# A minibinder against a fungal gamma-glutamylcyclotransferase

The target is a putative gamma-glutamylcyclotransferase from Gymnopilus junonius.

Target sequence: MANQTNQPTPRPLFLYGTLRALQLLACVLTSDPEELDQIRPLIQPAILRGYSCVSIVGKEFPALVVVSDDTNEKSLVHVDGLLLRPQTDLQRRKIHDFMGSAFKVIKVEPLVILKKKEHGVQIEEKVKVDADVYLWNGHLELVKGKPWSFTRFERENLAGWLEIYSGMTFST

Starting binder sequence: MSREEELRRQAEEILERLKRRLRRLLAEAPDGEEKYRAYEGFYRMVKRLPDVGHKGPLIEEEEAEAAIEEGRRVLEAALA

Structure prediction before any mutation:
Amino acid sequence: MANQTNQPTPRPLFLYGTLRALQLLACVLTSDPEELDQIRPLIQPAILRGYSCVSIVGKEFPALVVVSDDTNEKSLVHVDGLLLRPQTDLQRRKIHDFMGSAFKVIKVEPLVILKKKEHGVQIEEKVKVDADVYLWNGHLELVKGKPWSFTRFERENLAGWLEIYSGMTFST
Amino acid sequence: MSREEELRRQAEEILERLKRRLRRLLAEAPDGEEKYRAYEGFYRMVKRLPDVGHKGPLIEEEEAEAAIEEGRRVLEAALA
């Protein structure tokens, strides 16, 4: 989607945690959890290899951590998520305002999942994309490797999060 | 005002909305069981506020606990 002002588009961002919930993403980007039509064109399913999405002690949101290089298992571990393509610097800044100093931005290469039709057959292609992600930058004892479940978050926590974050303004 | 200060200000507005909602639900509740359910909903929402902010607590734990205790007093008055 081209920017009409010829400004470069922001870098894509891999979303692995609570912002996989589209209503919450809509809250952050638009202040309205019902604005899903604005959000859906900005996202694609994606995976990120070499990282784990783990619980943080006492928090309902997760951390992304690097899988240890010592085990040769780095390429076998992945996180399911979404690739977000912000269309403006403001959209990118709103995500940054939502995140905090316990996270740091790093460059990663998630695989975007594309569905194509070739010779009459539906196939899936995985395409590497240069992107950013929010990596855990807090105390390591808080992230002791317990998996974080997005499905549980959606079922048990999302409604409360939407109530808190609906109508909040994330600004420049 | 910093972005962190603005988010905290917005969180204070949410806390005030939750307090108003509790008073309304207590006034509308037909019996004590429904009054206790209203307080439980308030408790769970206010208790969550320190723990959902990536930039630190949206509301400090001490403030959340004070609001929870005030809500309990409001409940007790409504039960009398």

All structures and changes in binding described here come from computation, and none has been measured.

## The helices facing the target's E163 and I164

With L49I in place, predicted binding is weaker than for the starting design, which is the best design so far. Leucine and isoleucine at this helix 2 position both rest against the target's I164. In the neighboring loop, however, the binder's H54 loses the target's F103, and H54 and K55 lose hydrogen bonds to the target backbone. A new salt bridge from binder D51 to target K59 does not compensate. Branching nearer the backbone may alter how the helix seats the loop.

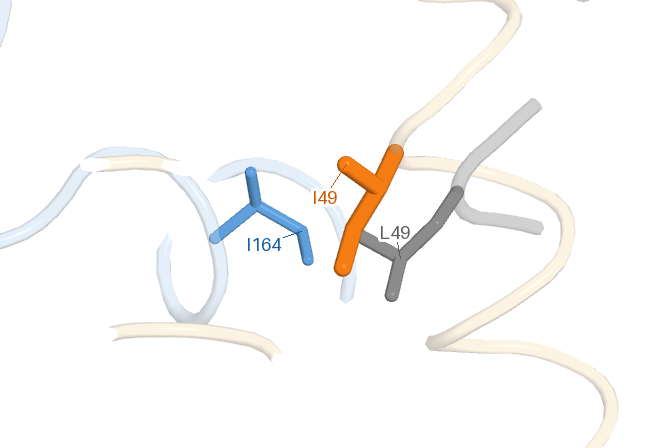
L49I beside the target's I164, with the old side chain gray, the new one orange and target residues blue. Each close-up shows one of several predicted models, with close polar atoms joined by dashes; only those that persist from model to model count as bonds in the text.

The complex formed with the L18Y mutant is likely looser than with the starting design. L18, in helix 1, only grazes the target's E163, and tyrosine merely adds a glancing approach to I164. The larger ring finds no real packing partner, while the binder's K55 loses its hydrogen bond to the backbone of target M99.

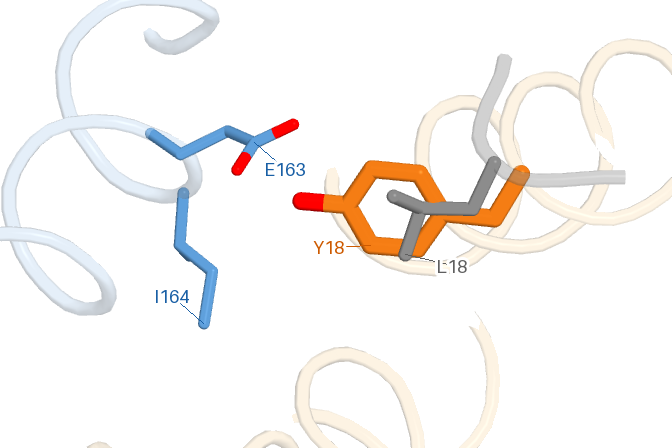
L18Y with the target's E163 and I164.

## The rim of the site

Q10N+L18Y+D51T on the target: probable severe impairment. The mutant has no reliable modelled placement. Originally, Q10 in helix 1 lies against the target's M168 and T169 and hydrogen-bonds to the T169 backbone, which the shorter asparagine may fail to reach. D51, in helix 2, only skirts the target's G58–F61 loop. L18Y is already unfavorable alone, and the shares of the other mutations cannot be separated.

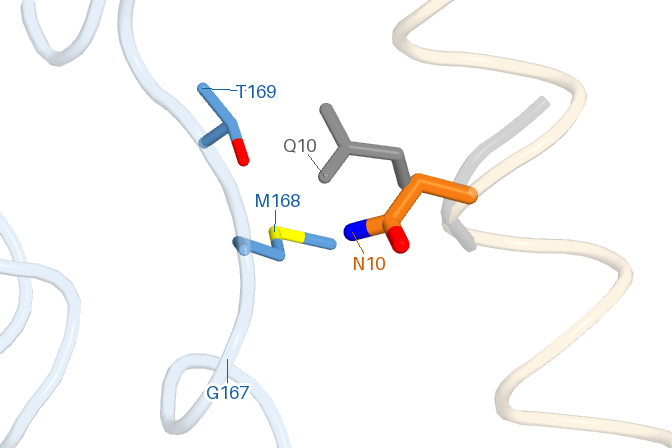
Q10N laid onto the earlier design's pose, near the target's G167, M168 and T169.

With R3K+M45A+D51N in place, computed binding is far weaker than for the starting design, and the binder's position becomes uncertain. R3, in helix 1, had formed a salt bridge with the target's D97, while M45, in helix 2, had covered the target's G160, E163 and I164. Lysine keeps the charge, but alanine gives up most of methionine's nonpolar surface. That is a plausible cause, though no mutant tests it alone.

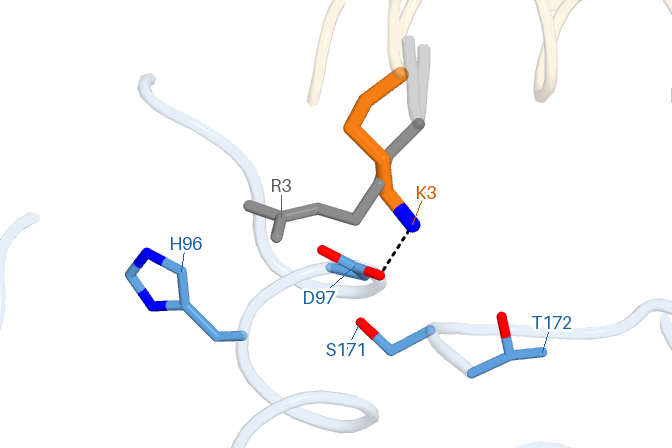
R3K with the target's H96, D97, S171 and T172.

## The end of helix 2, its loop and the target's M168

The complex bearing V52F is likely much looser than the starting one, and no dependable pose emerges. V52, at the end of helix 2, nestles against the target's W161, I164 and Y165, with a backbone hydrogen bond to Y165. These neighbors suit a nonpolar side chain, but a phenyl ring probably needs more room than they leave.

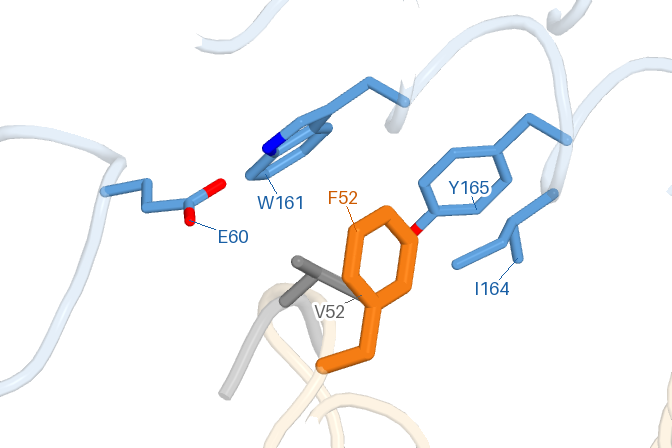
V52F among the target's E60, W161, I164 and Y165.

G53V on the target: probable major impairment. The binder's G53 has only slight contact with the target's F61 and Y165, yet the valine mutant cannot be placed with confidence. Glycine permits backbone angles that valine disfavors, so it may shape the loop that delivers the binder's H54 to the target's F61, F98, M99, F103 and W161. There may also be no space for a side chain.

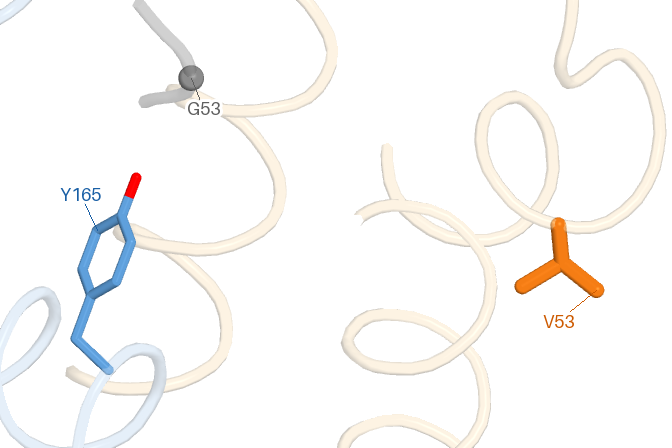
G53V laid onto the earlier design's pose, beside the target's Y165.

With Q10M in place, the binder is expected to hold the target more weakly than the starting design does. Methionine keeps contact with the target's M168 and reaches D97 and F170, but in a different pose and without the hydrogen bond to the T169 backbone. Glutamine's polar tip probably helps fix the position of helix 1 in a way that nonpolar packing cannot.

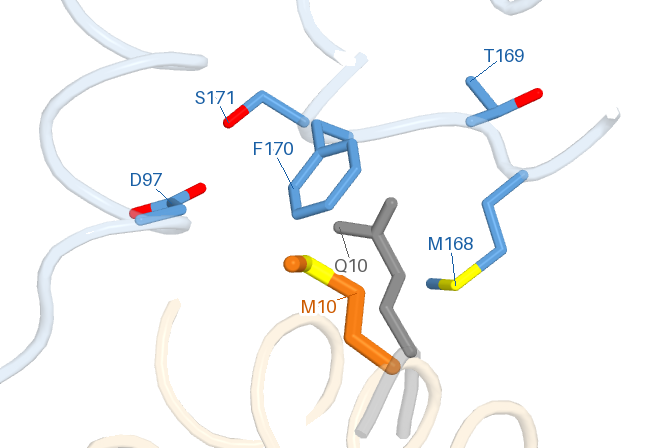
Q10M with the old binder laid onto the new pose, near the target's D97, M168, T169, F170 and S171.

The complex formed with R48A+V52L+G53S is likely far looser than with the starting design, and its geometry is unresolved. R48, in helix 2, had paired with the target's E60 and lain across G160 and I164, neither of which alanine is long enough to do well. The other mutations reshape the side chain facing the target's Y165 and replace the loop glycine. Any of the three could contribute.

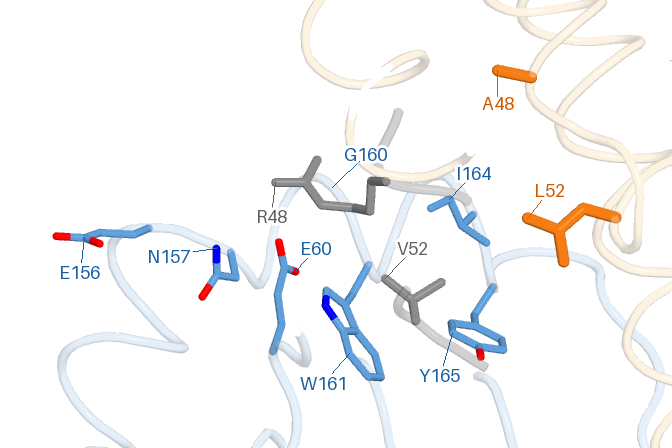
V52L and R48A laid onto the earlier design's pose, with the target's E60, N157, G160, W161, I164 and Y165.

Q10H+V52E+L58V on the target: probable large impairment. Again, no trustworthy arrangement is found. Glutamate would bring a charge to the nonpolar patch of the target's W161, I164 and Y165, near the like-charged E60. The binder's Q10 and loop residue L58 had both touched the target's M168, so that edge may be disturbed as well.

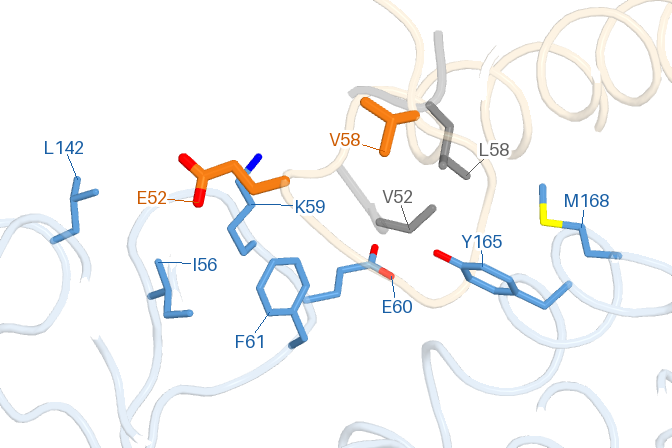
V52E and L58V laid onto the earlier design's pose, with the target's K59, E60, F61, Y165 and M168.

With V52L alone in place, predicted binding is far weaker than for the starting design, and the pose is undetermined. This mutation could therefore account for the outcome of R48A+V52L+G53S by itself. Leucine is nonpolar like valine, but it branches one carbon farther out. The target's W161, I164 and Y165 appear to select for shape as well as hydrophobicity.

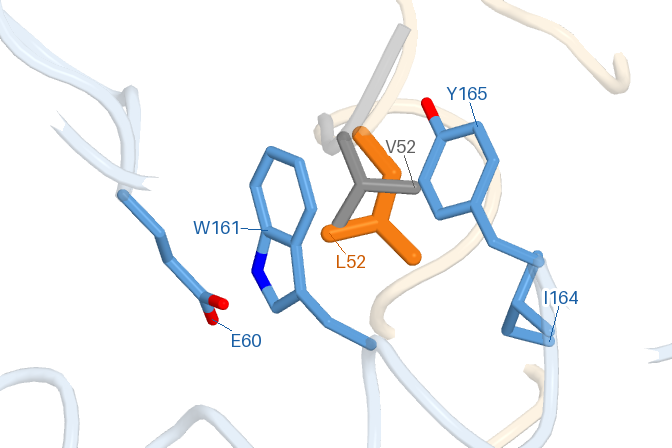
V52L among the target's E60, W161, I164 and Y165.

## Helix positions around the interface

The complex formed with the P50A mutant is likely tighter than with the starting design. P50, in helix 2, only brushes the target's K59, and alanine makes no lasting contact. Elsewhere, binder R48 gains a hydrogen bond to target N157, and binder D51 and K55 gain salt bridges to target K59 and D97. The binder's I14 lets go of target M168, H54 of W161, and K55 of the M99 backbone. Alanine restores the backbone NH that proline lacks, so a more regular helix may explain the gain. P50A is carried forward in the new best design so far.

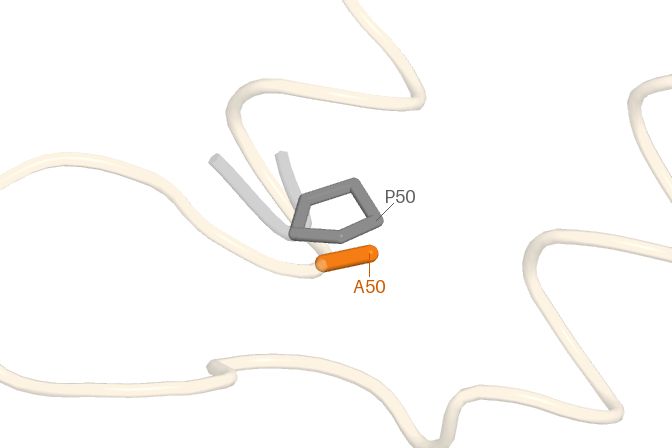
P50A, with no target residue close enough to be drawn.

L22F on the target: probable impairment relative to the P50A design. Neither side chain at this helix 1 position keeps contact with the target, and the binder's H54 even regains the target's W161. The contacts do not explain the result.

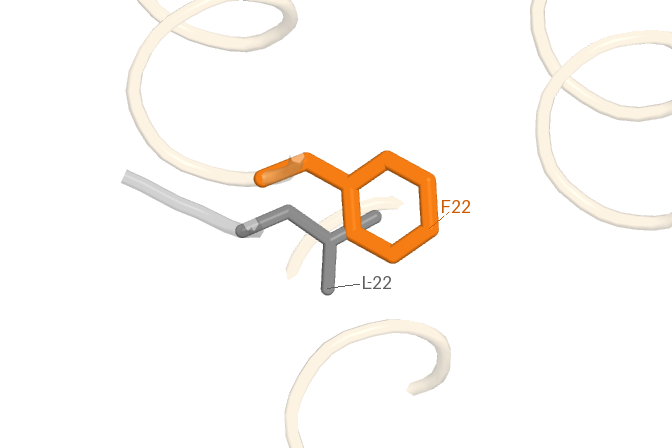
L22F, with no target residue near enough to show.

With R21D in place, modelled binding is weaker than for the best design so far. R21, in helix 1, forms a salt bridge with the target's E163, whereas aspartate puts a negative charge beside that same carboxylate. Exchanging attraction for repulsion is the likely cause.

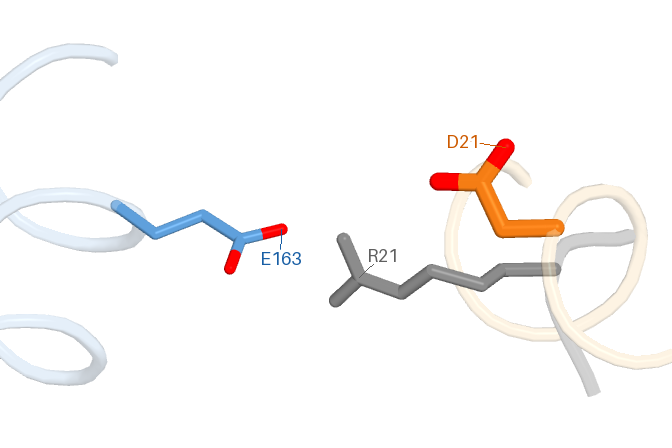
R21D next to the target's E163.

## The nonpolar surface around the target's I164

The complex formed with E12R+V52I+K55S is likely tighter than with the best design so far. Binder position 12, in helix 1, has no steady target contact before or after. In the P50A design, V52 touches only the target's I164 and Y165, while isoleucine also reaches W161 and recovers the backbone hydrogen bond to Y165. It retains valine's branch next to the backbone, which may be why it fits where leucine does not.

In the loop, S55 trades lysine's salt bridge with target D97 for contact with G100 and a hydrogen bond to the S101 backbone. The binder's R48 and H54 also engage target W161 and I14 regains M168, although R48 releases N157. No single mutation can take the credit, and all three join P50A in the best design so far.

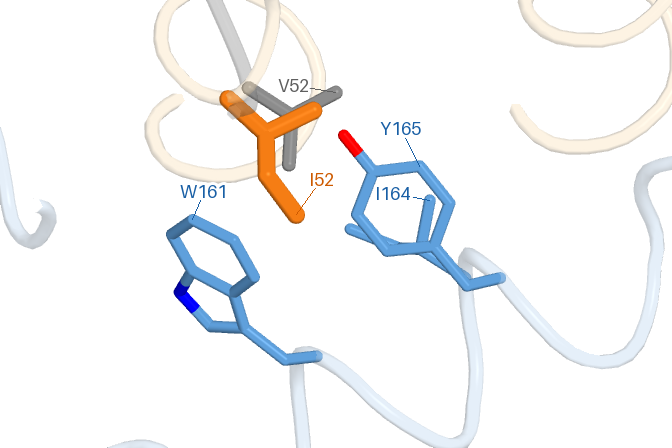
V52I against the target's W161, I164 and Y165.

I14V on the target: probable improvement over the best design so far. In helix 1, isoleucine touches the target's I164 and M168, while the smaller valine keeps only I164. The binder's I52 also loses its backbone hydrogen bond to target Y165. These losses do not explain a gain, though less bulk may let the helix settle more comfortably. I14V is carried forward.

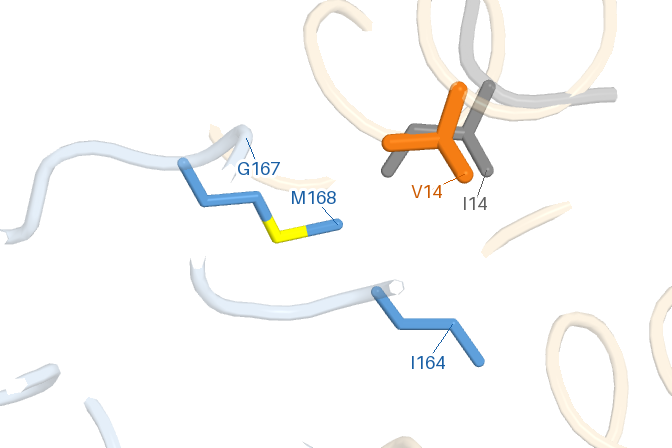
I14V near the target's I164, G167 and M168.

With L7I+R17P+R48K in place, predicted binding is far weaker than for the best design so far. In helix 1, I7 keeps the target's F170 and adds D97, but P17 loses arginine's hydrogen bond to the backbone of target E163, and V14 comes away from I164. K48 preserves the salt bridge to target E60 but loses W161, while binder D51 gains a backbone hydrogen bond to target K59. Proline distorting the middle of helix 1 is a reasonable suspect, though it is not tested alone.

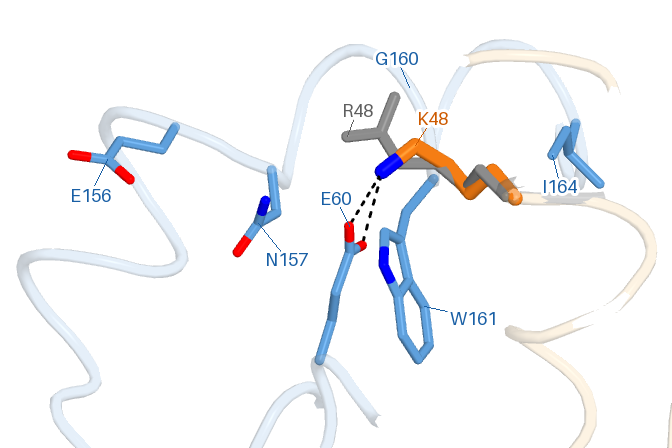
R48K with the target's E60, E156, N157, G160, W161 and I164.

The complex bearing L18F+L49D+I52F is likely looser than with the best design so far. The pose shifts, and F18 reaches the target's I164, but the charged D49 leaves that residue and F52 has no steady contact at all. The binder's L7 and V14 lose their nonpolar partners, and Q10 moves from target T169 to D97 as R9 takes over bonding to the T169 backbone. The new contacts apparently cannot replace the lost packing.

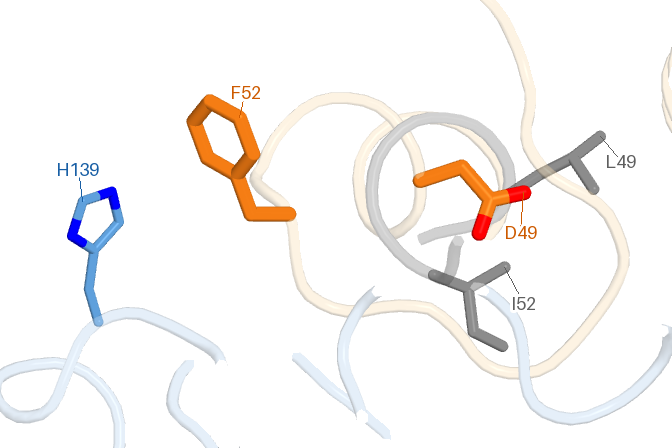
I52F and L49D with the old binder laid onto the new pose, near the target's H139.

Q10R+M45F+L49M on the target: probable severe impairment against the best design so far. The mutant has no convincing docked position. Binder Q10 had hydrogen-bonded to the target's T169 backbone, while M45 and L49 had both covered I164. A rigid ring may fit poorly where methionine lay over the target's G160, but the three effects cannot be told apart.

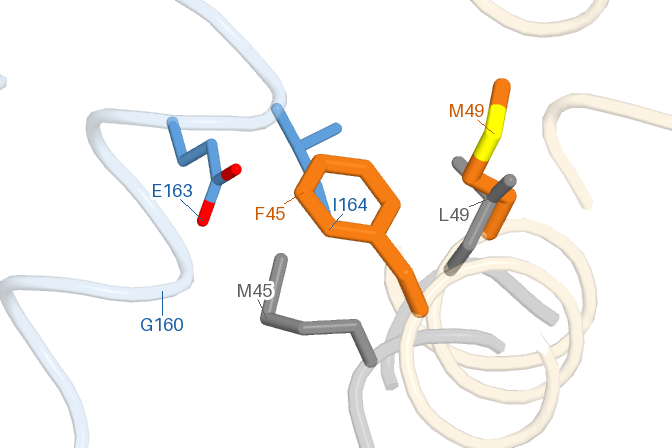
M45F and L49M with the target's G160, E163 and I164.

## The interface as a whole

The best design overall carries E12R+I14V+P50A+V52I+K55S. It is predicted to bind far better than the starting design, with a confidently modelled interface.

Final binder sequence: MSREEELRRQAREVLERLKRRLRRLLAEAPDGEEKYRAYEGFYRMVKRLADIGHSGPLIEEEEAEAAIEEGRRVLEAALA

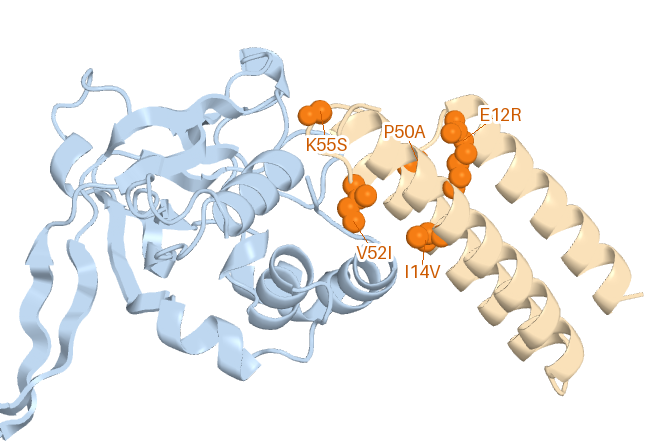
The final complex, with the target pale blue, the binder pale orange and side chains that differ from the start as orange spheres.

The predictions favor closely fitted nonpolar side chains around the target's I164: valine at binder position 14, methionine at 45 and leucine at 49. Position 52, which also meets the target's W161 and Y165, does best with a compact, beta-branched residue, valine or isoleucine. Alanine is preferred to proline at 50. In the binder's loop, the favored design keeps G53, sets H54 against the target's F61, F98, M99 and F103, and bonds S55 to the target's S101 backbone.

Around this center, the models favor a positive charge at binder position 21 opposite target E163, and glutamine at 10 for the target's T169 backbone. The binder's R3 and R48 pair with target D97 and E60, R17 bonds to the E163 backbone, and L7 covers F170, although none of these is tested alone.

The predictions disfavor leucine or phenylalanine at binder position 52, valine at 53, isoleucine at 49, an acid at 21, and the aromatic replacements tried at 18 and 22. Combined mutants also counsel against proline within helix 1 and against charges on the binder's nonpolar face.